Client: An arginine stands out among the acidic, polar and hydrophobic residues at my site on methylthioribulose-1-phosphate dehydratase.

The target is: MSNSHPQSIIDAGRWIDAQGWCPATGGNFSLRDGAGEVLITASGRHKGHLCEADLLRVDLAGAALDSTLKPSAETLLHTQLYQLDSKIGAVLHTHSVSATVLSLTSPGDWLGIEQLEMQKSLSGNQTHDAAIRIAIFDNTQDMQALAQTVAQRWQQGALSWGLLVRGHGLYAWGRDMAEARRHLEGLEFLFACQLELKRLGVAP

My starting minibinder, 76 residues long, is: SEEEKLEELIEKTENLIDVMGELIVSITRILKAIAKAKKSGDKEKEKKLKKSLKRLLANLAVAAKEAKMLIKVIKQ

Here is the predicted structure of the unmutated complex.
Amino acid sequence: MSNSHPQSIIDAGRWIDAQGWCPATGGNFSLRDGAGEVLITASGRHKGHLCEADLLRVDLAGAALDSTLKPSAETLLHTQLYQLDSKIGAVLHTHSVSATVLSLTSPGDWLGIEQLEMQKSLSGNQTHDAAIRIAIFDNTQDMQALAQTVAQRWQQGALSWGLLVRGHGLYAWGRDMAEARRHLEGLEFLFACQLELKRLGVAP
Amino acid sequence: SEEEKLEELIEKTENLIDVMGELIVSITRILKAIAKAKKSGDKEKEKKLKKSLKRLLANLAVAAKEAKMLIKVIKQ
Repeated sequence: MSNSHPQSIIDAGRWIDAQGWCPATGGNFSLRDGAGEVLITASGRHKGHLCEADLLRVDLAGAALDSTLKPSAETLLHTQLYQLDSKIGAVLHTHSVSATVLSLTSPGDWLGIEQLEMQKSLSGNQTHDAAIRIAIFDNTQDMQALAQTVAQRWQQGALSWGLLVRGHGLYAWGRDMAEARRHLEGLEFLFACQLELKRLGVAP
Repeated sequence: SEEEKLEELIEKTENLIDVMGELIVSITRILKAIAKAKKSGDKEKEKKLKKSLKRLLANLAVAAKEAKMLIKVIKQ
């Protein structure tokens, strides 16, 4: 399956919108599309109703290559991830309630998840018994600074599957769109479970 | 196992080398874009492109440093 195919972004948007994870014009989706190029959704488009004209190509600096469309400042998070790991082929940024609330209400730099079977949906996990952690970054409108902070923490250990931005949302990724969607779906299930556990007073 | 650890180190090194190649392509394109912005007098675009160039160069330097360290370990 080709990661450069515009249709896979359009299909992902419809699927994500059906879940309620890209309200209003929130979210952005991208594919690695050739050496040093990224295909990404344009700013200000409803992500459930994308067409090919809503996509633009940017380089690894986030600059538009051949389009008059303006890339979102959040494009820099996508291009940073592509620069940190050559195996990342797709990145999905969403604004679910669960991700937003958990990132806001969890102290420190990590959200811990354990004892949930759906941890196995995340690449490299064969059991519910091994605790996993999802990195949390403080929100800012300075996307270049946030991208640099992500790179700095990556040096302490490569991140897997996704990262949270406090009070903002999730960036999930994979080797291709199929894996990115699986990681997104798995993480959102885990976050929904974790949020319900907090509501019940069972989890911190 | 020692074999699994060596394979992981080689794969991580290959990943860094691949990223460095992509960074070089992006740097080449952004240098051309900076020259174009200078000729057209677009100071705002030139400033943004120069900030992005600085970040790409820093990322290249970090990747190169890490690749060098991993290669030393593999050679042992």

Consultant: None of these binders has been made or tested, so the structures and binding effects are all predictions.

Client: Is R to N at binder position 29 beneficial, detrimental or neutral?

Consultant: Beneficial, by prediction, so this variant becomes the baseline. In helix 1, arginine forms a salt bridge with target E37 and a hydrogen bond to the G36 backbone. Asparagine instead hydrogen-bonds to E37, while binder N15 gains a bond to target L84's backbone. The shorter side chain may let the helix settle better.

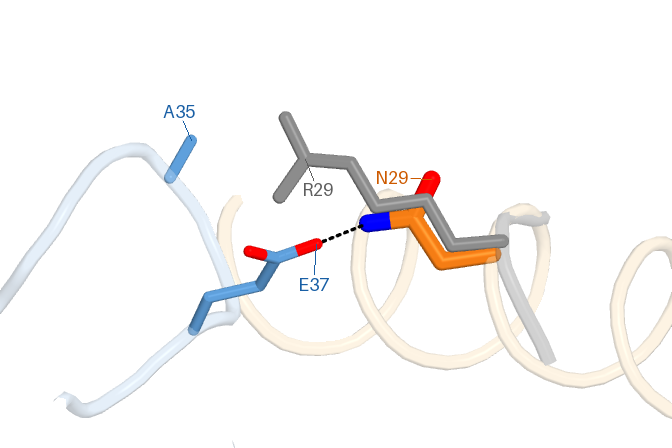
R to N at position 29 near target A35 and E37, with the old binder laid onto the new pose, the old side chain gray, the new orange and target residues blue. Dashes in these pictures mark polar contacts in a single prediction; some don't hold up in repeat predictions, and the text doesn't count them.

Client: Would I regret ordering L to W at position 56?

Consultant: Probably; predicted binding gets far worse. This helix 2 leucine rests against target L60 and A61. The variant has no reliable pose, but tryptophan's large ring plausibly overfills the space.

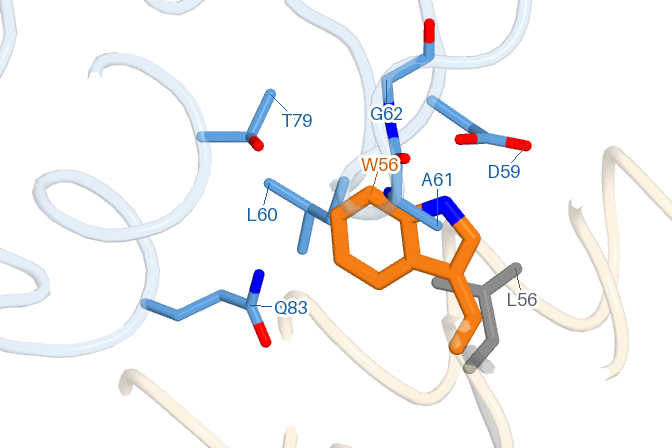
L to W at position 56, laid onto the earlier pose near target D59, L60 and A61.

Client: Will E to M at position 22 let the binder engage more strongly?

Consultant: No, much less strongly, as modelled. This helix 1 glutamate pairs with the site's arginine, target R32. Uncharged methionine cannot form that salt bridge, which may be why no clear binding arrangement emerges.

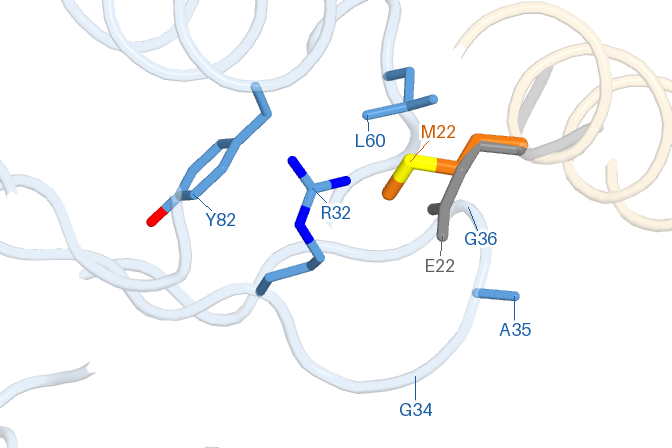
E to M at position 22, laid onto the earlier pose near target R32, A35 and G36.

Client: Is binding lower or higher after M to L at position 69?

Consultant: Lower, in the prediction. This helix 2 methionine has no consistent contact with the target, and the variant's placement is uncertain, so contacts don't explain the loss.

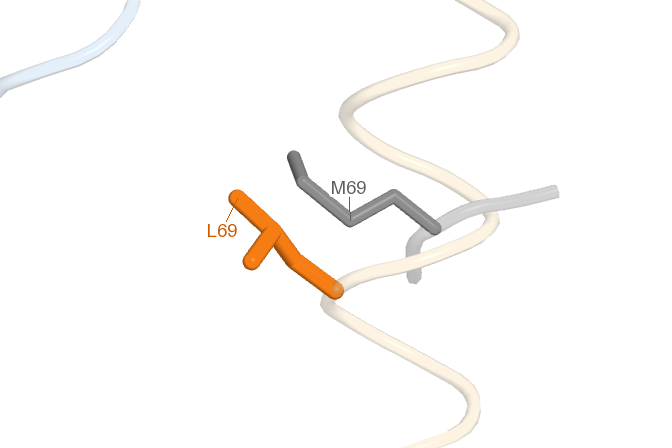
M to L at position 69, with no target residue close enough to draw.

Client: With V to M at position 25, is the variant stronger or weaker than the baseline?

Consultant: It is predicted to be much weaker. The helix 1 valine sits against target A35. Methionine may be too long to lie beside that loop, though there is no dependable pose to confirm it.

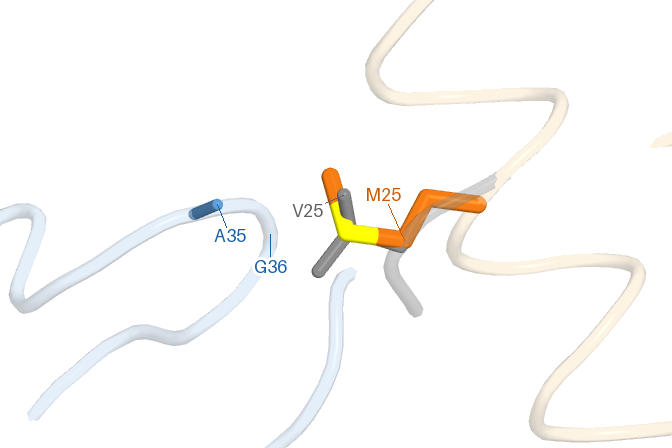
V to M at position 25 near target A35 and G36.

Client: Which label fits S to V at position 26: beneficial, detrimental or neutral?

Consultant: Strongly detrimental, as computed. From helix 1, serine hydrogen-bonds to the backbone of target G36 and L60. The variant cannot be placed reliably, probably because valine removes the hydroxyl and adds branched bulk.

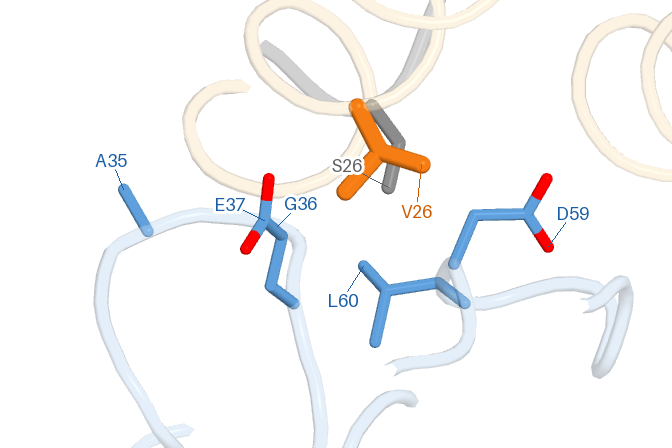
S to V at position 26, laid onto the earlier pose near target G36 and L60.

Client: Is I to V at position 30 an edit I'd regret?

Consultant: No, it greatly improves predicted binding, and it joins N29 in the baseline. Isoleucine in helix 1 only grazes target D59, whereas valine, one carbon smaller, packs against it. Binder V25 now also packs against target G36, binder S26 against target L60, and binder K45 hydrogen-bonds to target S67's backbone. Trimming one side chain seems to let the surrounding surfaces fit more closely.

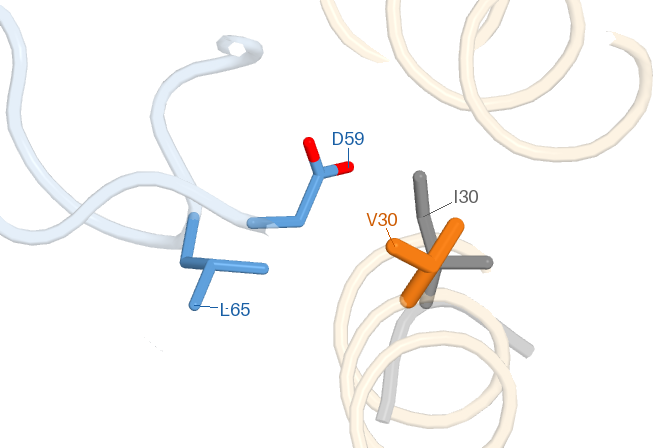
I to V at position 30 near target D59 and L65.

Client: Does L to R at position 49 make the binder engage more strongly?

Consultant: No, it is expected to engage far less strongly. The helix 2 leucine just brushes target A63 and A64. Arginine hydrogen-bonds to the backbone of target A64 and L65 and packs against L65. However, binder E22 and V25 lose their contacts with target G36, and binder S26 loses its bond to target L60. The local gains apparently come at the expense of helix 1's fit.

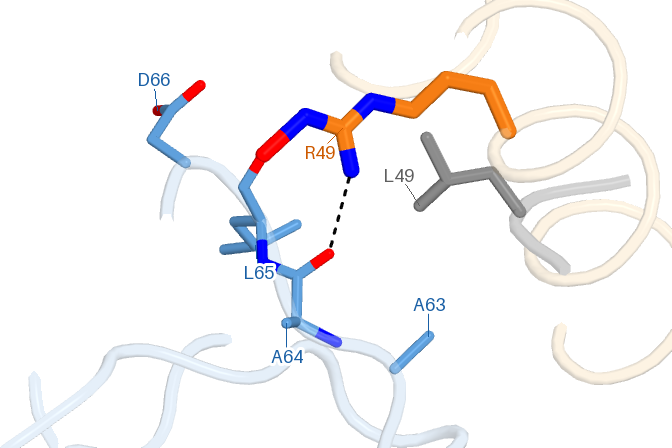
L to R at position 49 near target A63, A64 and L65.

Client: Does V to P at position 30 leave binding lower or higher?

Consultant: Far lower, by prediction. Valine's packing against target D59 dwindles to a slight touch. Binder V25 leaves target G36, and binder D18 and K45 lose their bonds to target S86 and S67, respectively. Proline lacks the backbone NH that a helix uses for hydrogen bonding, so it may distort helix 1.

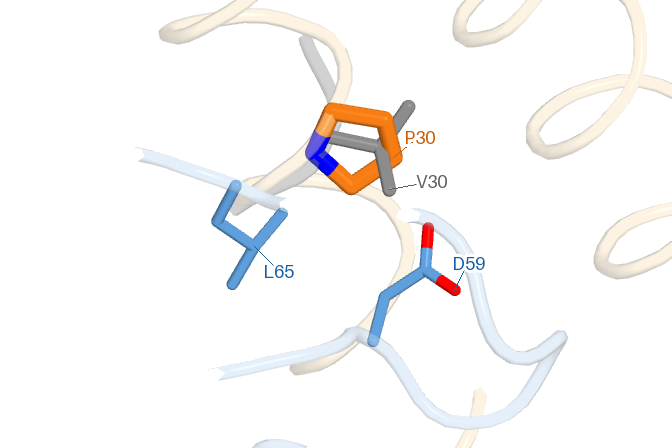
V to P at position 30 near target D59 and L65.

Client: Does E to Q at position 66 give a stronger binder or a weaker one?

Consultant: Neither; it is modelled as about equivalent, so the baseline keeps glutamate. That helix 2 residue hydrogen-bonds to target Q155, which glutamine hardly reaches. The bond seems to contribute little.

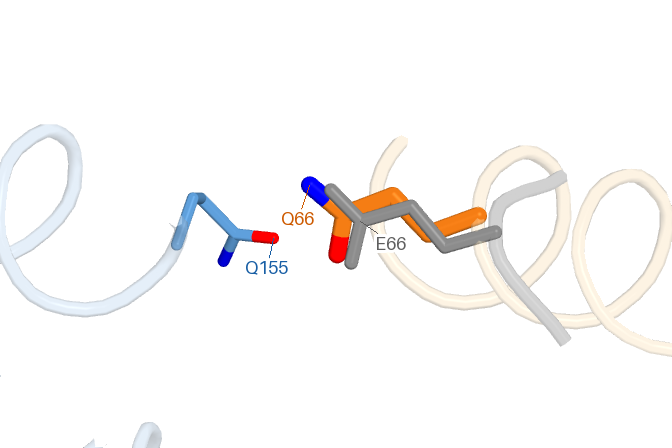
E to Q at position 66 near target Q155.

Client: Would you call D to S at position 18 beneficial, detrimental or neutral?

Consultant: Detrimental, with a large predicted loss. The helix 1 aspartate packs against and hydrogen-bonds to target S86, and serine seems too short to do the same. Binder E22 also loses its bond to target G36, while binder K45 switches from target S67's backbone to L65's.

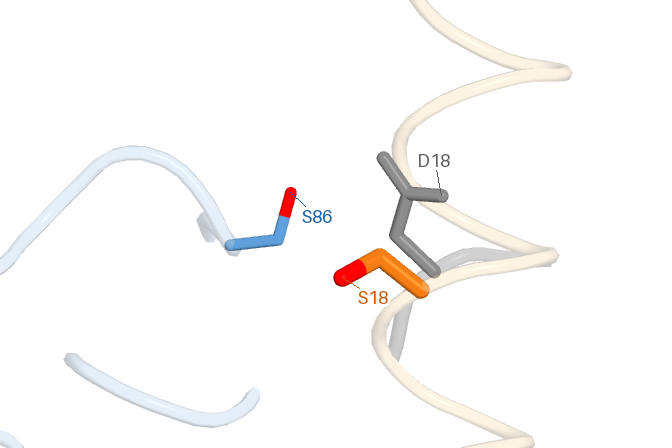
D to S at position 18 near target S86.

Client: Would I be sorry to order S to K at position 26?

Consultant: Probably; expected binding falls sharply. Serine nestles against target G36 and L60, bonding to their backbone. Lysine yields no trustworthy pose, and like valine it presumably needs more room while lacking the hydroxyl.

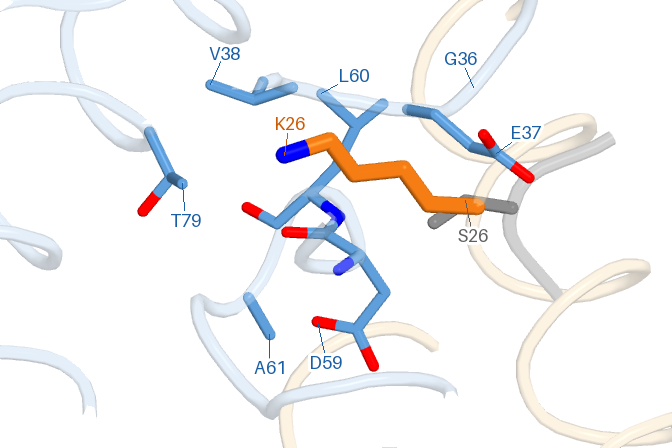
S to K at position 26, laid onto the earlier pose near target G36, D59 and L60.

Client: Will the binder hold more strongly with E to R at position 22?

Consultant: No, far less strongly, in the prediction. Baseline glutamate bridges to target R32, packs against A35 and bonds to the G36 backbone. The variant's pose is unresolved, but arginine would probably repel R32. Together with the methionine result, this suggests the negative charge matters.

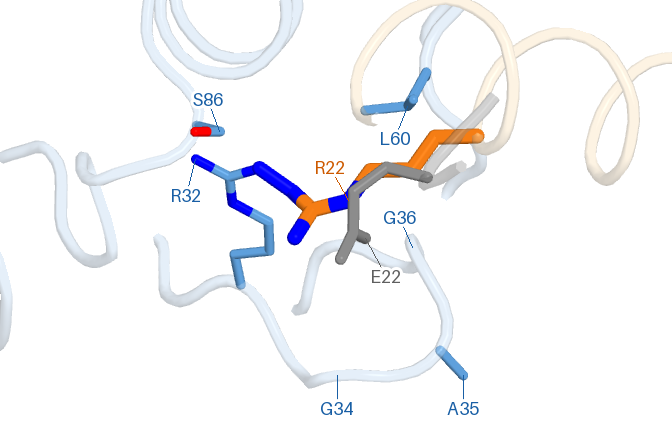
E to R at position 22 near target R32, A35 and G36.

Client: After L to M at position 49, is binding lower or higher?

Consultant: Much lower, as computed. Methionine packs against target A63, which leucine only skims. Yet binder K45 moves from target S67's backbone to that of A64 and L65, and binder E66 loses its bond to target Q155. As with arginine, reaching further toward this loop appears to disturb the fit elsewhere.

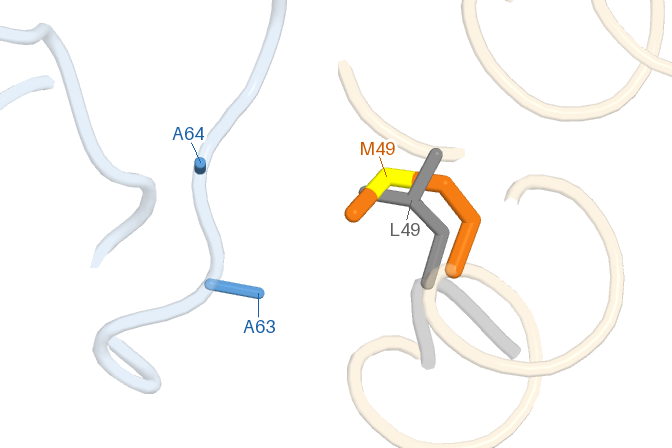
L to M at position 49 near target A63 and A64.

Client: Is the variant with K to N at position 45 a stronger binder or a weaker one?

Consultant: A much weaker one, by prediction. Lysine reaches from helix 2 to hydrogen-bond with target S67's backbone. Asparagine makes only glancing contact with target A64, and is probably too short to span that gap.

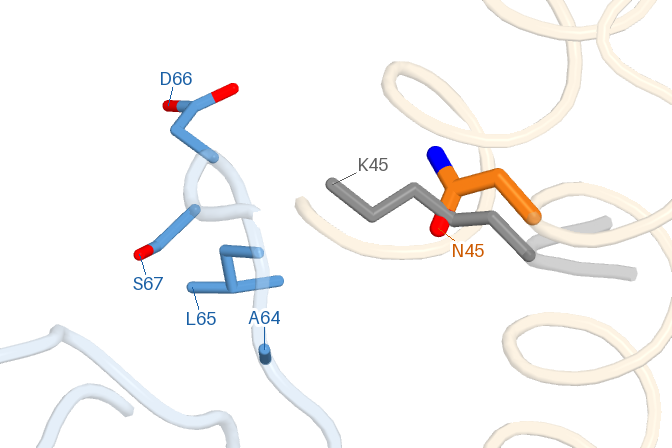
K to N at position 45 near target A64 and S67.

Client: Which design is best overall, and what does this target want?

Consultant: The best carries R to N at position 29 and I to V at position 30. It has a confidently modelled interface and is predicted to bind far better than the start.

Its sequence is: SEEEKLEELIEKTENLIDVMGELIVSITNVLKAIAKAKKSGDKEKEKKLKKSLKRLLANLAVAAKEAKMLIKVIKQ

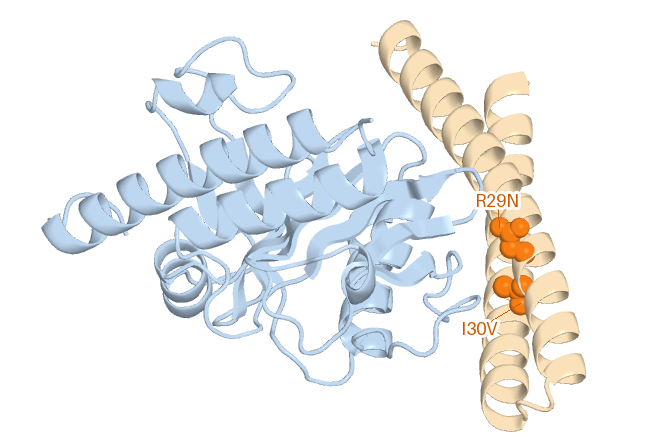
The final complex, with the target pale blue, the binder pale orange and the side chains changed at positions 29 and 30 as orange spheres.

Consultant: The predictions favor a closely seated helix 1. On the binder, that means acidic E22 facing target R32, small S26 offering its hydroxyl to target G36 and L60, and D18 reaching target S86. Compact side chains suit the nearby binder positions: valine at 25 and 30, and polar asparagine at 29. On helix 2, they favor medium-sized, hydrophobic L56 against target L60 and A61, and a long hydrogen-bond donor, K45, for target S67.

They disfavor extra bulk at binder positions 25, 26 and 56, loss of the acid at 22, shorter side chains at 18 and 45, proline at 30 and, for unclear reasons, leucine at 69. They also disfavor longer side chains at 49, where new local contacts come with losses elsewhere.